# Mutating a nanobody against a Chlamydiota HEAT repeat protein

One helical aspartate stood out on the target, a HEAT repeat domain-containing protein from Chlamydiota. In the starting complex, the nanobody's CDR1 met it with a salt bridge, hydrogen bonds and an aromatic ring, while CDR3 lay over a neighbouring, largely acidic surface.

Target sequence: MPNRVSLLIDILLDKTAREDERHDAAMDIGEFNDDRALNALVRLASDPNEDNIVLDVCGESIAEILVKRNELKKDILEKLDPIAKRTADAFIKEQRPDWQY

Starting nanobody: QVQLVETGGGSVQAGDSLTLSCAASERIPSFYDMGWYRQVPGKEREPVAALRWGGRRTNYADSVEGRFTISRDNAKNTMYLRMSSLKPEDTAVYYCAAARRSRLRGDITYWGQGTQVTVSS

Backbone model:
């Protein structure tokens, strides 16, 4: 059954979609604690050829999901393009300073 | 937490130009929306100009389009508002703002302290 996460993944993976639609999809999908969402975000955020704004927002959305799960996954963060990782690290430090990350 | 500081306000004559600056305390992520707002005492704060920090599009209020130009220098973490052909109606406190979108709780907005612009006849 199609749902909002599936639709957002379709927009994210469609490199011909409007940039602002892809940026918004990457922000929106971070609100879902969903494995498909996380996997799609990590795939995009690990691609050095991806658009810099997409990388940036995917980094934050990945971090948002990890914070919602109360689960610091350093192995995921280490795979990310530096642009995405910088933003993920900043989000985690702001939201969970107790993680001492 | 980003802190924003506006500078460049002052008193000028109608027809003059003035440039406002908004310096951010730290790197702004490219997906933030940044903008200028203004407020006349007793009235609601109104949008003037906006851009996506890493994007290419700009938006302007109808009342300033053609006269004002928003721009940025990403390396300096600074946003600008070049105001030309100023009118007495442009007199206001000008605020810069940075917004991070949050669909669950609404946008999170960081505001500067404001800078006064006064335009005399």
């Amino acid at each position: 059954m199609p749902n909002r996460v599936s639709l957002l993944i379709d927009i994210l993976l469609d490199k011909t979609a409007r940039e602002d639609e892809r940026h918004d999809a990457a922000m929106d999908i971070g609100e879902f604690n969903d494995d498909r969402a996380l996997n799609a975000l990590v795939r995009l955020a690990s691609d050095p050829n991806e658009d810099n704004i997409v990388l940036d927002v995917c980094g934050e959305s990945i971090a948002e999901i990890l914070v919602k799960r109360n689960e610091l996954k350093k192995d995921i963060l280490e795979k990310l393009d530096p642009i995405a990782k910088r933003t993920a690290d900043a989000f985690i430090k702001e939201q969970r300073p107790d993680w001492q990350y | 937490q980003v802190q924003l500081v506006e500078t460049g306000g002052g008193s000028v004559q109608a027809g003059d130009s003035l440039t406002l600056s908004c310096a951010a305390s730290e790197r702004i992520p490219s997906f933030y929306d940044m903008g200028w707002y203004r407020q006349v005492p007793g009235k609601e704060r109104e949008p003037v100009a906006a851009l996506r920090w890493g994007g290419r599009r700009t938006n302007y209020a109808d009342s300033v389009e053609g006269r004002f130009t928003i721009s940025r220098d990403n390396a300096k973490n600074t946003m600008y508002l070049r105001m030309s052909s100023l009118k007495p109606e442009d007199t206001a406190v000008y605020y810069c703002a940075a917004a991070r979108r949050s669909r669950l709780r609404g946008d999170i907005t960081y505001w500067g302290q404001g800078t006064q612009v006064t335009v005399s006849s």

That aspartate was target D56, with each chain numbered sequentially rather than by an antibody scheme. Each step mutated the template, meaning the best nanobody so far. All structures and outcomes here were computed, and none was measured in an experiment.

## 1. R27S and L104Y

With R27S in CDR1 and L104Y in CDR3, predicted binding was weaker. Binder R27 had formed a salt bridge with target D56 and a hydrogen bond to T87, despite lying against the like-charged R86. Binder L104 had rested on target E31. The variant could not be placed reliably. Serine cannot form a salt bridge, but neither mutation was tested alone.

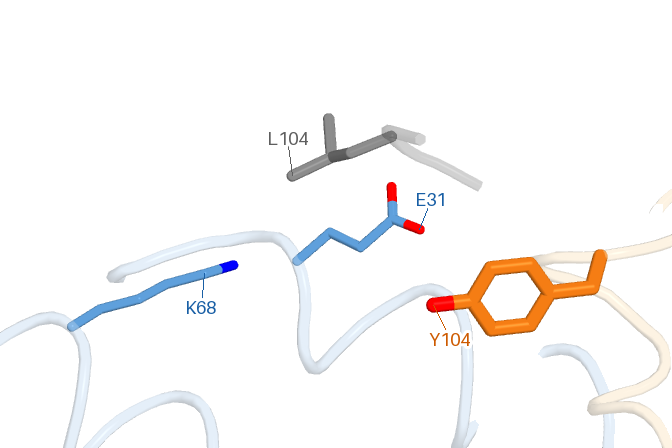
L104Y overlaid on the template's pose, with the old side chain gray, the new one orange, and target E31 and K68 blue. These views use one predicted model apiece and draw its polar contacts as dashes; only those that persist from model to model count as bonds in the text.

## 2. W53S

W53S in CDR2 lowered predicted affinity. The tryptophan had made no lasting contact with the target, and the serine variant's position was uncertain, so the contacts did not explain the loss.

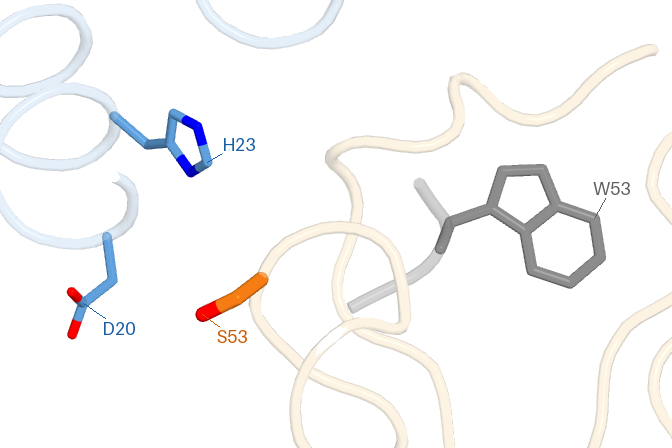
W53S overlaid on the template's pose, near target D20 and H23.

## 3. R101Y and R103H

The CDR3 pair R101Y and R103H was predicted to weaken binding. Binder R101 had paired with target D24 and leaned on M27, while binder R103 had formed a salt bridge with target D28. No dependable pose emerged. Removing positive charge opposite these aspartates was a plausible cause, though the two effects could not be separated.

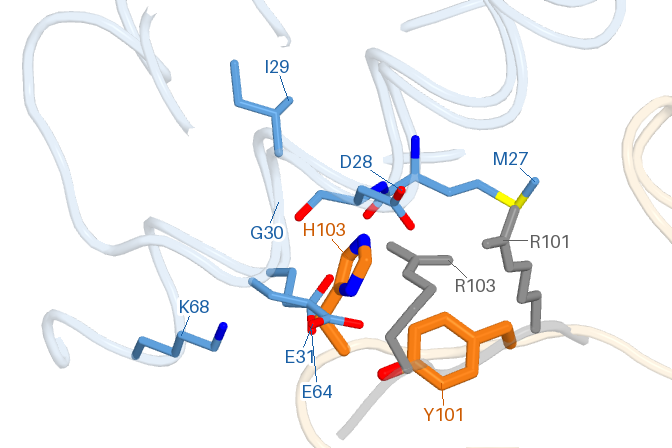
R101Y and R103H overlaid on the template's pose, with target residues including M27, D28 and E31.

## 4. P29R and R101K

Predicted affinity fell with P29R in CDR1 and R101K in CDR3. Binder P29 had only grazed target D56, and binder R101 had bridged to target D24. The new contacts were unresolved. Lysine kept the charge, so the cost may have come from its different geometry or from losing proline's restraint on the backbone.

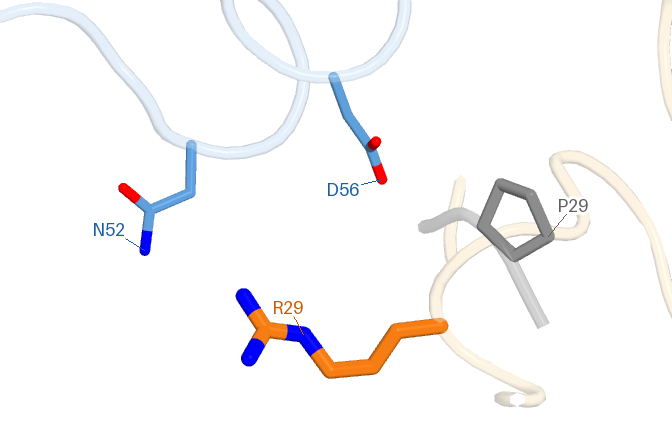
P29R overlaid on the template's pose, beside target N52 and D56.

## 5. G55A

G55A in CDR2 left predicted binding about the same. The glycine had brushed target I53, whereas the alanine made no steady contact. Next door, binder R56 gained salt bridges to target E19 and D51, with no clear net benefit. The starting design remained the template.

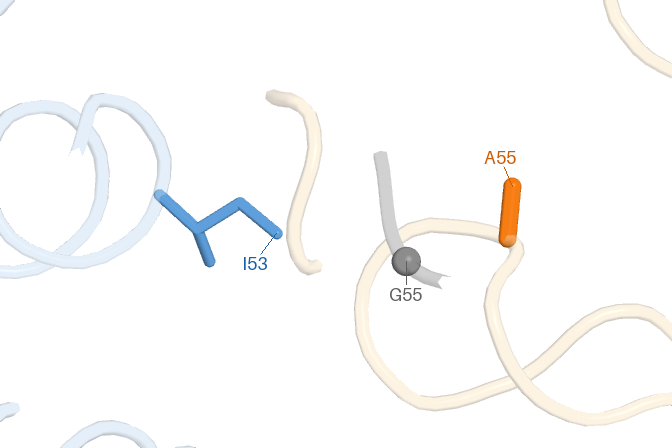
G55A beside target I53.

## 6. W53S and L104R

Together, W53S and L104R raised predicted affinity, and both entered the template. Like the leucine, binder R104 lay against target E31, but it added a salt bridge to E64 and a hydrogen bond to the M27 backbone, despite the target's positive K68 nearby. Binder S53 touched target I53 only lightly. The pose shifted, pairing binder R56 with target E19 and D51, and binder R105 with target E60.

Arginine seemed to suit position 104 because its long stem can pack while its tip reaches a carboxylate. Since W53S alone had been unfavorable, L104R was the likelier source of the gain, but the two may have depended on each other.

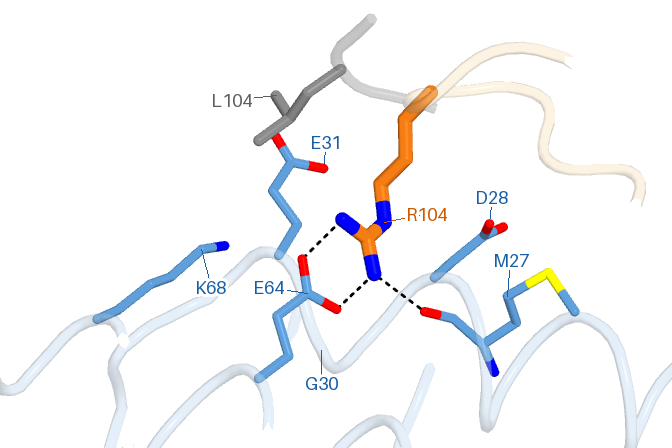
L104R among target M27, D28, G30, E31, E64 and K68.

## 7. R103N

R103N in CDR3 made predicted binding much weaker. The arginine had held a salt bridge to target D28, although close to target R4, and the variant found no convincing placement. Shorter and neutral, asparagine could not replace that ion pair, which apparently outweighed any repulsion.

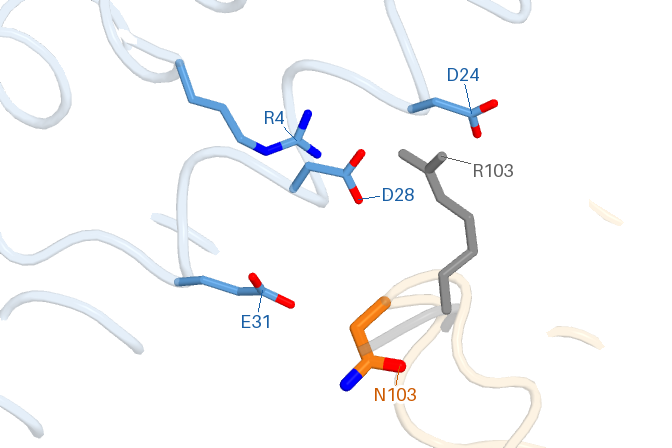
R103N with target R4, D24, D28 and E31.

## 8. S53G

The predicted effect of S53G in CDR2 was negative. Serine's marginal contact with target I53 hardly accounted for this, and the variant's pose was unreliable. One possibility was that a third consecutive glycine left the loop too flexible.

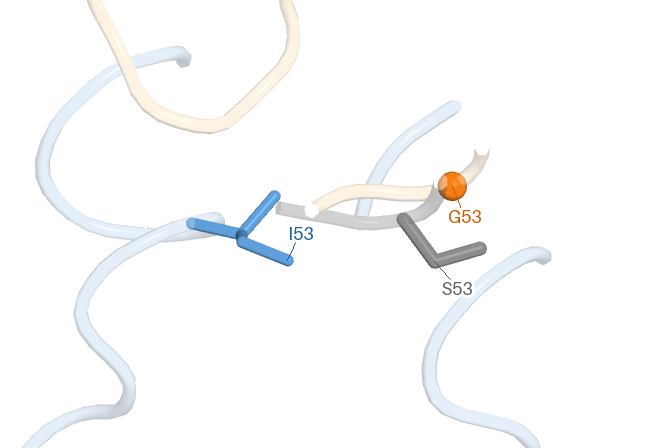
S53G beside target I53.

## 9. R56S and R104L

Combining R56S in CDR2 with the CDR3 reversion R104L cut predicted affinity sharply. Binder R56 had bridged to target E19 and D51 and packed against I53, while binder R104 had engaged target M27, E31 and E64. The variant could not be positioned with confidence. Neutralizing both residues probably released charge anchors on opposite sides of the site.

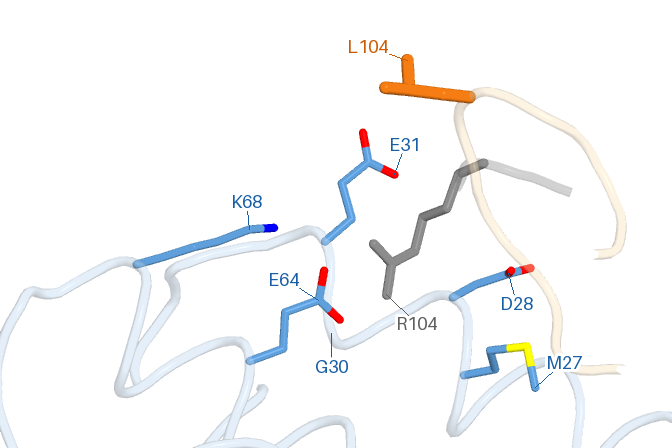
R104L overlaid on the template's pose, with target residues including M27, E31, E64 and K68.

## 10. R105K

R105K in CDR3 was predicted to strengthen binding and was carried forward. The arginine had paired with target E60 and rested on F91. Lysine gave up that packing but formed salt bridges with both E60 and E64 on the target, while binder R100 lost its bridge to E60. The compact ammonium group may have fitted better between two glutamates one helical turn apart.

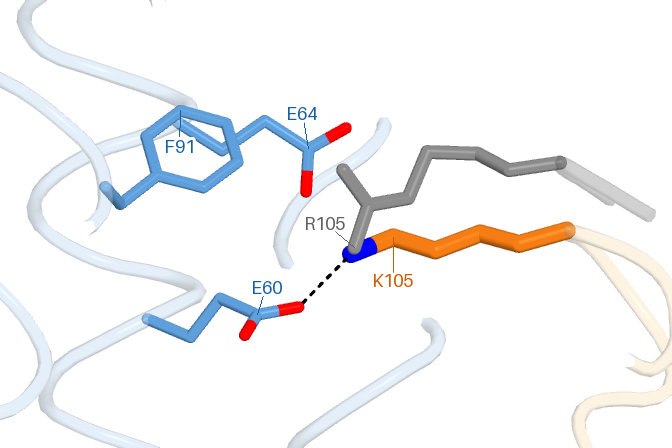
R105K with target E60, E64 and F91.

## 11. R56S

With R56S alone, predicted affinity was lower. The salt bridges to target E19 and D51 disappeared, and serine made no lasting contact in their place, supporting a role for a long, positive side chain here. The loss was smaller than in step 9, suggesting that R104L had also contributed there, although the templates differed.

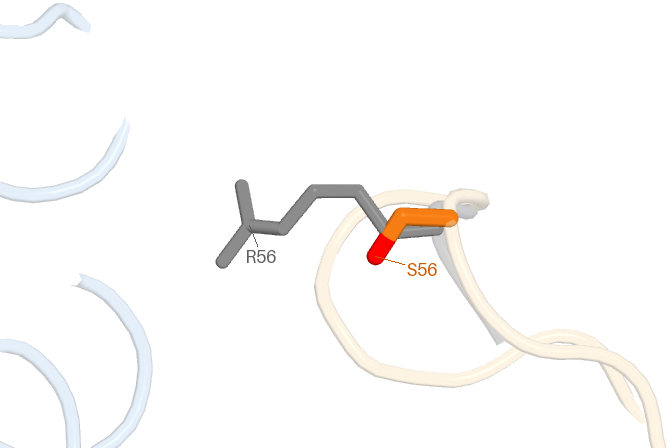
R56S with the old binder laid onto the new pose and no target residue close enough to draw.

## 12. R52I

Predicted affinity rose with R52I in CDR2, which joined the template. Neither side chain touched the target consistently. The gains appeared in CDR1: binder S30 hydrogen-bonded to the backbone of target N52 and packed against I53, and binder F31 reached target T87. Isoleucine may have changed how the loops settled, but any such effect was indirect.

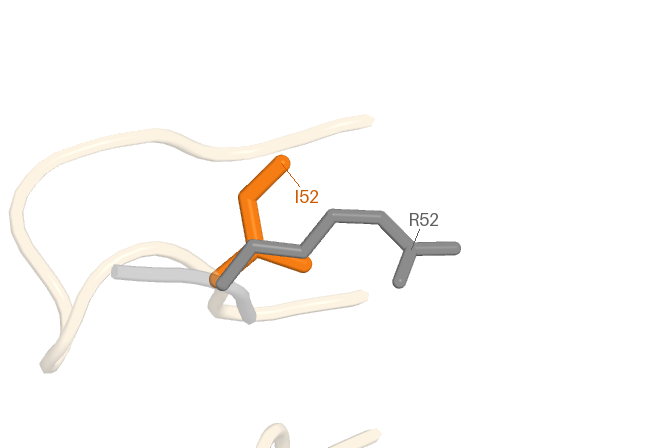
R52I, with no target residue close enough to draw.

## 13. I108V

I108V in CDR3 had a strongly negative predicted effect. The isoleucine had no persistent target contact and the variant had no trustworthy pose, leaving the result unexplained. The missing methyl group might have helped support the loop from within.

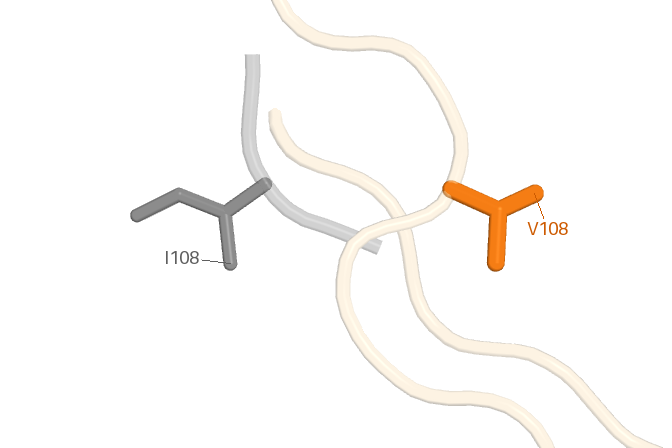
I108V overlaid on the template's pose, with no target residue in drawing range.

## 14. A99E and R101N

After A99E and R101N in CDR3, predicted binding was far weaker. Neither original residue held the target steadily in this template, binder R101 having lost its initial contacts, and the variant's placement was doubtful. Adding an acid while removing a base could have reduced attraction to the acidic site or disturbed the loop.

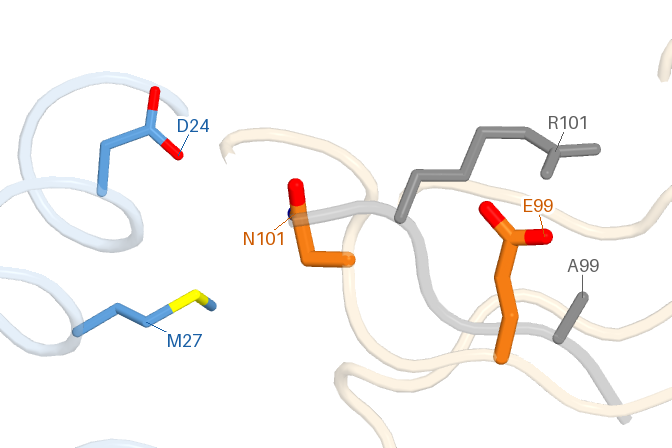
A99E and R101N with target D24 and M27.

## 15. G54F and K105R

G54F in CDR2 and the reversion K105R greatly lowered predicted affinity. Binder G54 had skimmed target I53, while binder K105 had lain against target M27 and bridged E60 and E64. No reliable new contacts could be read. Step 10 had already favored lysine over arginine, and a bulky ring replacing glycine may have added crowding.

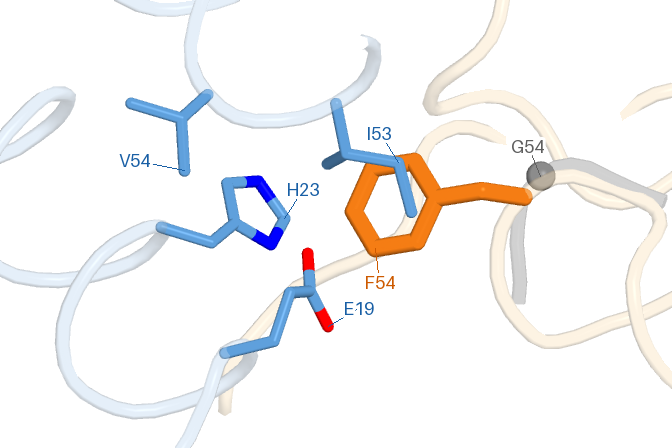
G54F overlaid on the template's pose, near target E19, H23, I53 and V54.

## 16. P29S

P29S in CDR1 was predicted to weaken binding substantially. By now the proline packed against target D56, and without it the binding mode was uncertain. Serine's freer backbone probably did less to hold CDR1 around that aspartate.

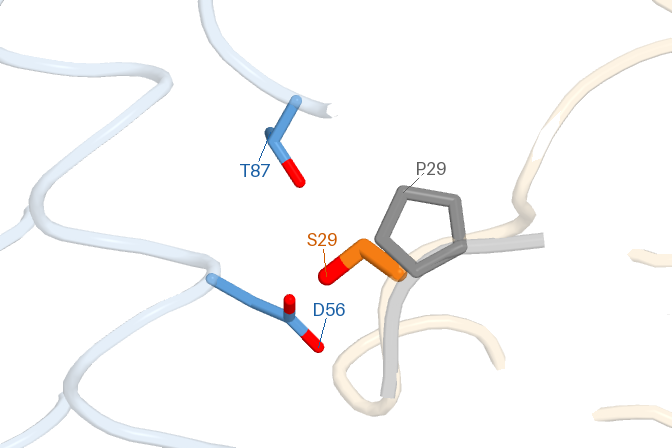
P29S with target D56 and T87.

## 17. S102I and K105H

Predicted affinity fell steeply with S102I and K105H in CDR3. Both original residues had packed against target M27, and the lysine had also paired with target E60 and E64. Neither replacement kept a steady contact. The pose shifted, and CDR1 traded contacts with target N52, I53 and D56 for packing on R86, T87 and M27. Mostly neutral histidine was presumably a poor partner for the glutamates, although S102I may have shared the blame.

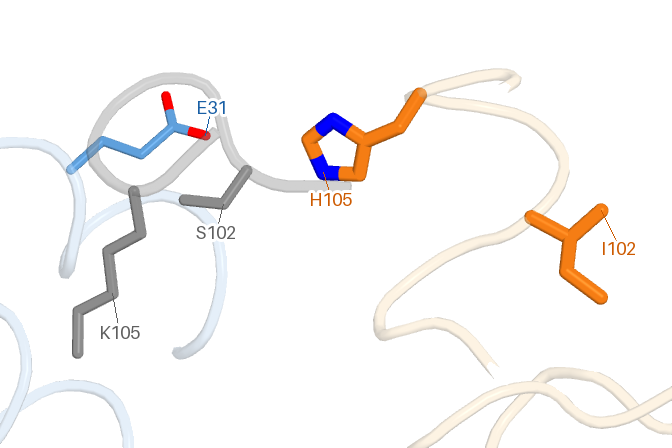
S102I and K105H near target E31, with the old binder laid onto the new pose.

## 18. P29H

P29H in CDR1 gave much lower predicted affinity. Proline had rested against target D56, whereas the histidine variant yielded no credible pose. With both small and large replacements faring poorly, proline's ring and backbone constraint seemed more important than size.

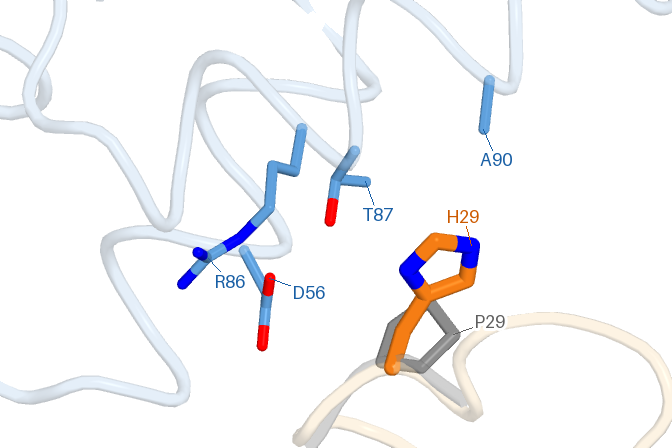
P29H overlaid on the template's pose, with target D56, R86, T87 and A90.

## 19. F31Y

With F31Y in CDR1, predicted binding was far weaker. Phenylalanine had nestled against target D56, V57, E60 and T87. Tyrosine packed on target M27, D56 and V57 and hydrogen-bonded to E60. Binder R104 gained packing on target D28, but binder S30, R100 and S102 lost their respective packing or charge contacts with target I53, E60 and M27. Accommodating the hydroxyl apparently cost more than its hydrogen bond returned.

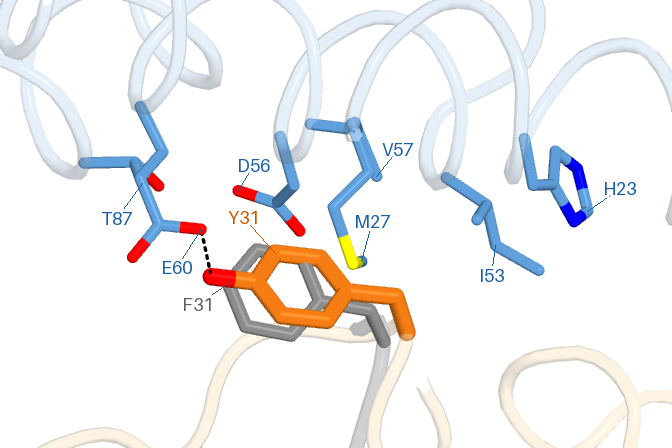
F31Y among target H23, M27, I53, D56, V57, E60 and T87.

## The final design

The best design came from step 12 and carried R52I, W53S, L104R and R105K. Its predicted binding was much stronger than that of the starting nanobody, with moderate confidence in the modelled interface.

Final sequence: QVQLVETGGGSVQAGDSLTLSCAASERIPSFYDMGWYRQVPGKEREPVAALISGGRRTNYADSVEGRFTISRDNAKNTMYLRMSSLKPEDTAVYYCAAARRSRRKGDITYWGQGTQVTVSS

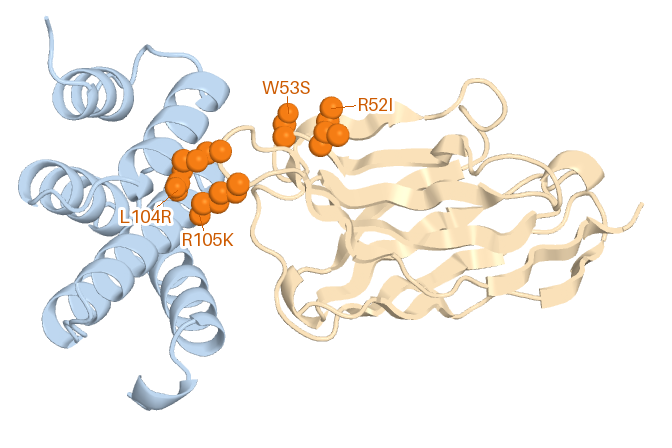
The final complex, with the target pale blue, the binder pale orange, and side chains that differ from the start as orange spheres.

## What this target wants from a binder

The predictions favored a closely fitted CDR1 around target D56: arginine at binder position 27 for a salt bridge, proline at 29 for packing, serine at 30 for hydrogen bonds, and phenylalanine at 31 against target V57 and its neighbours.

Around that core, they favored well-placed positive charges. Binder R56 paired with target D51, and binder R104 with target E64. Lysine at 105 spanned target E60 and E64 and, with binder S102, packed on target M27. Binder R100 again bridged to target E60 in the final model. Arginine was also preferred to asparagine at 103, although its bridge to target D28 was not among the final contacts.

The predictions argued against neutralizing these charges, replacing binder P29 or adding a hydroxyl to binder F31. They also favored isoleucine at binder positions 52 and 108, so a residue without steady target contacts should not be assumed free to change.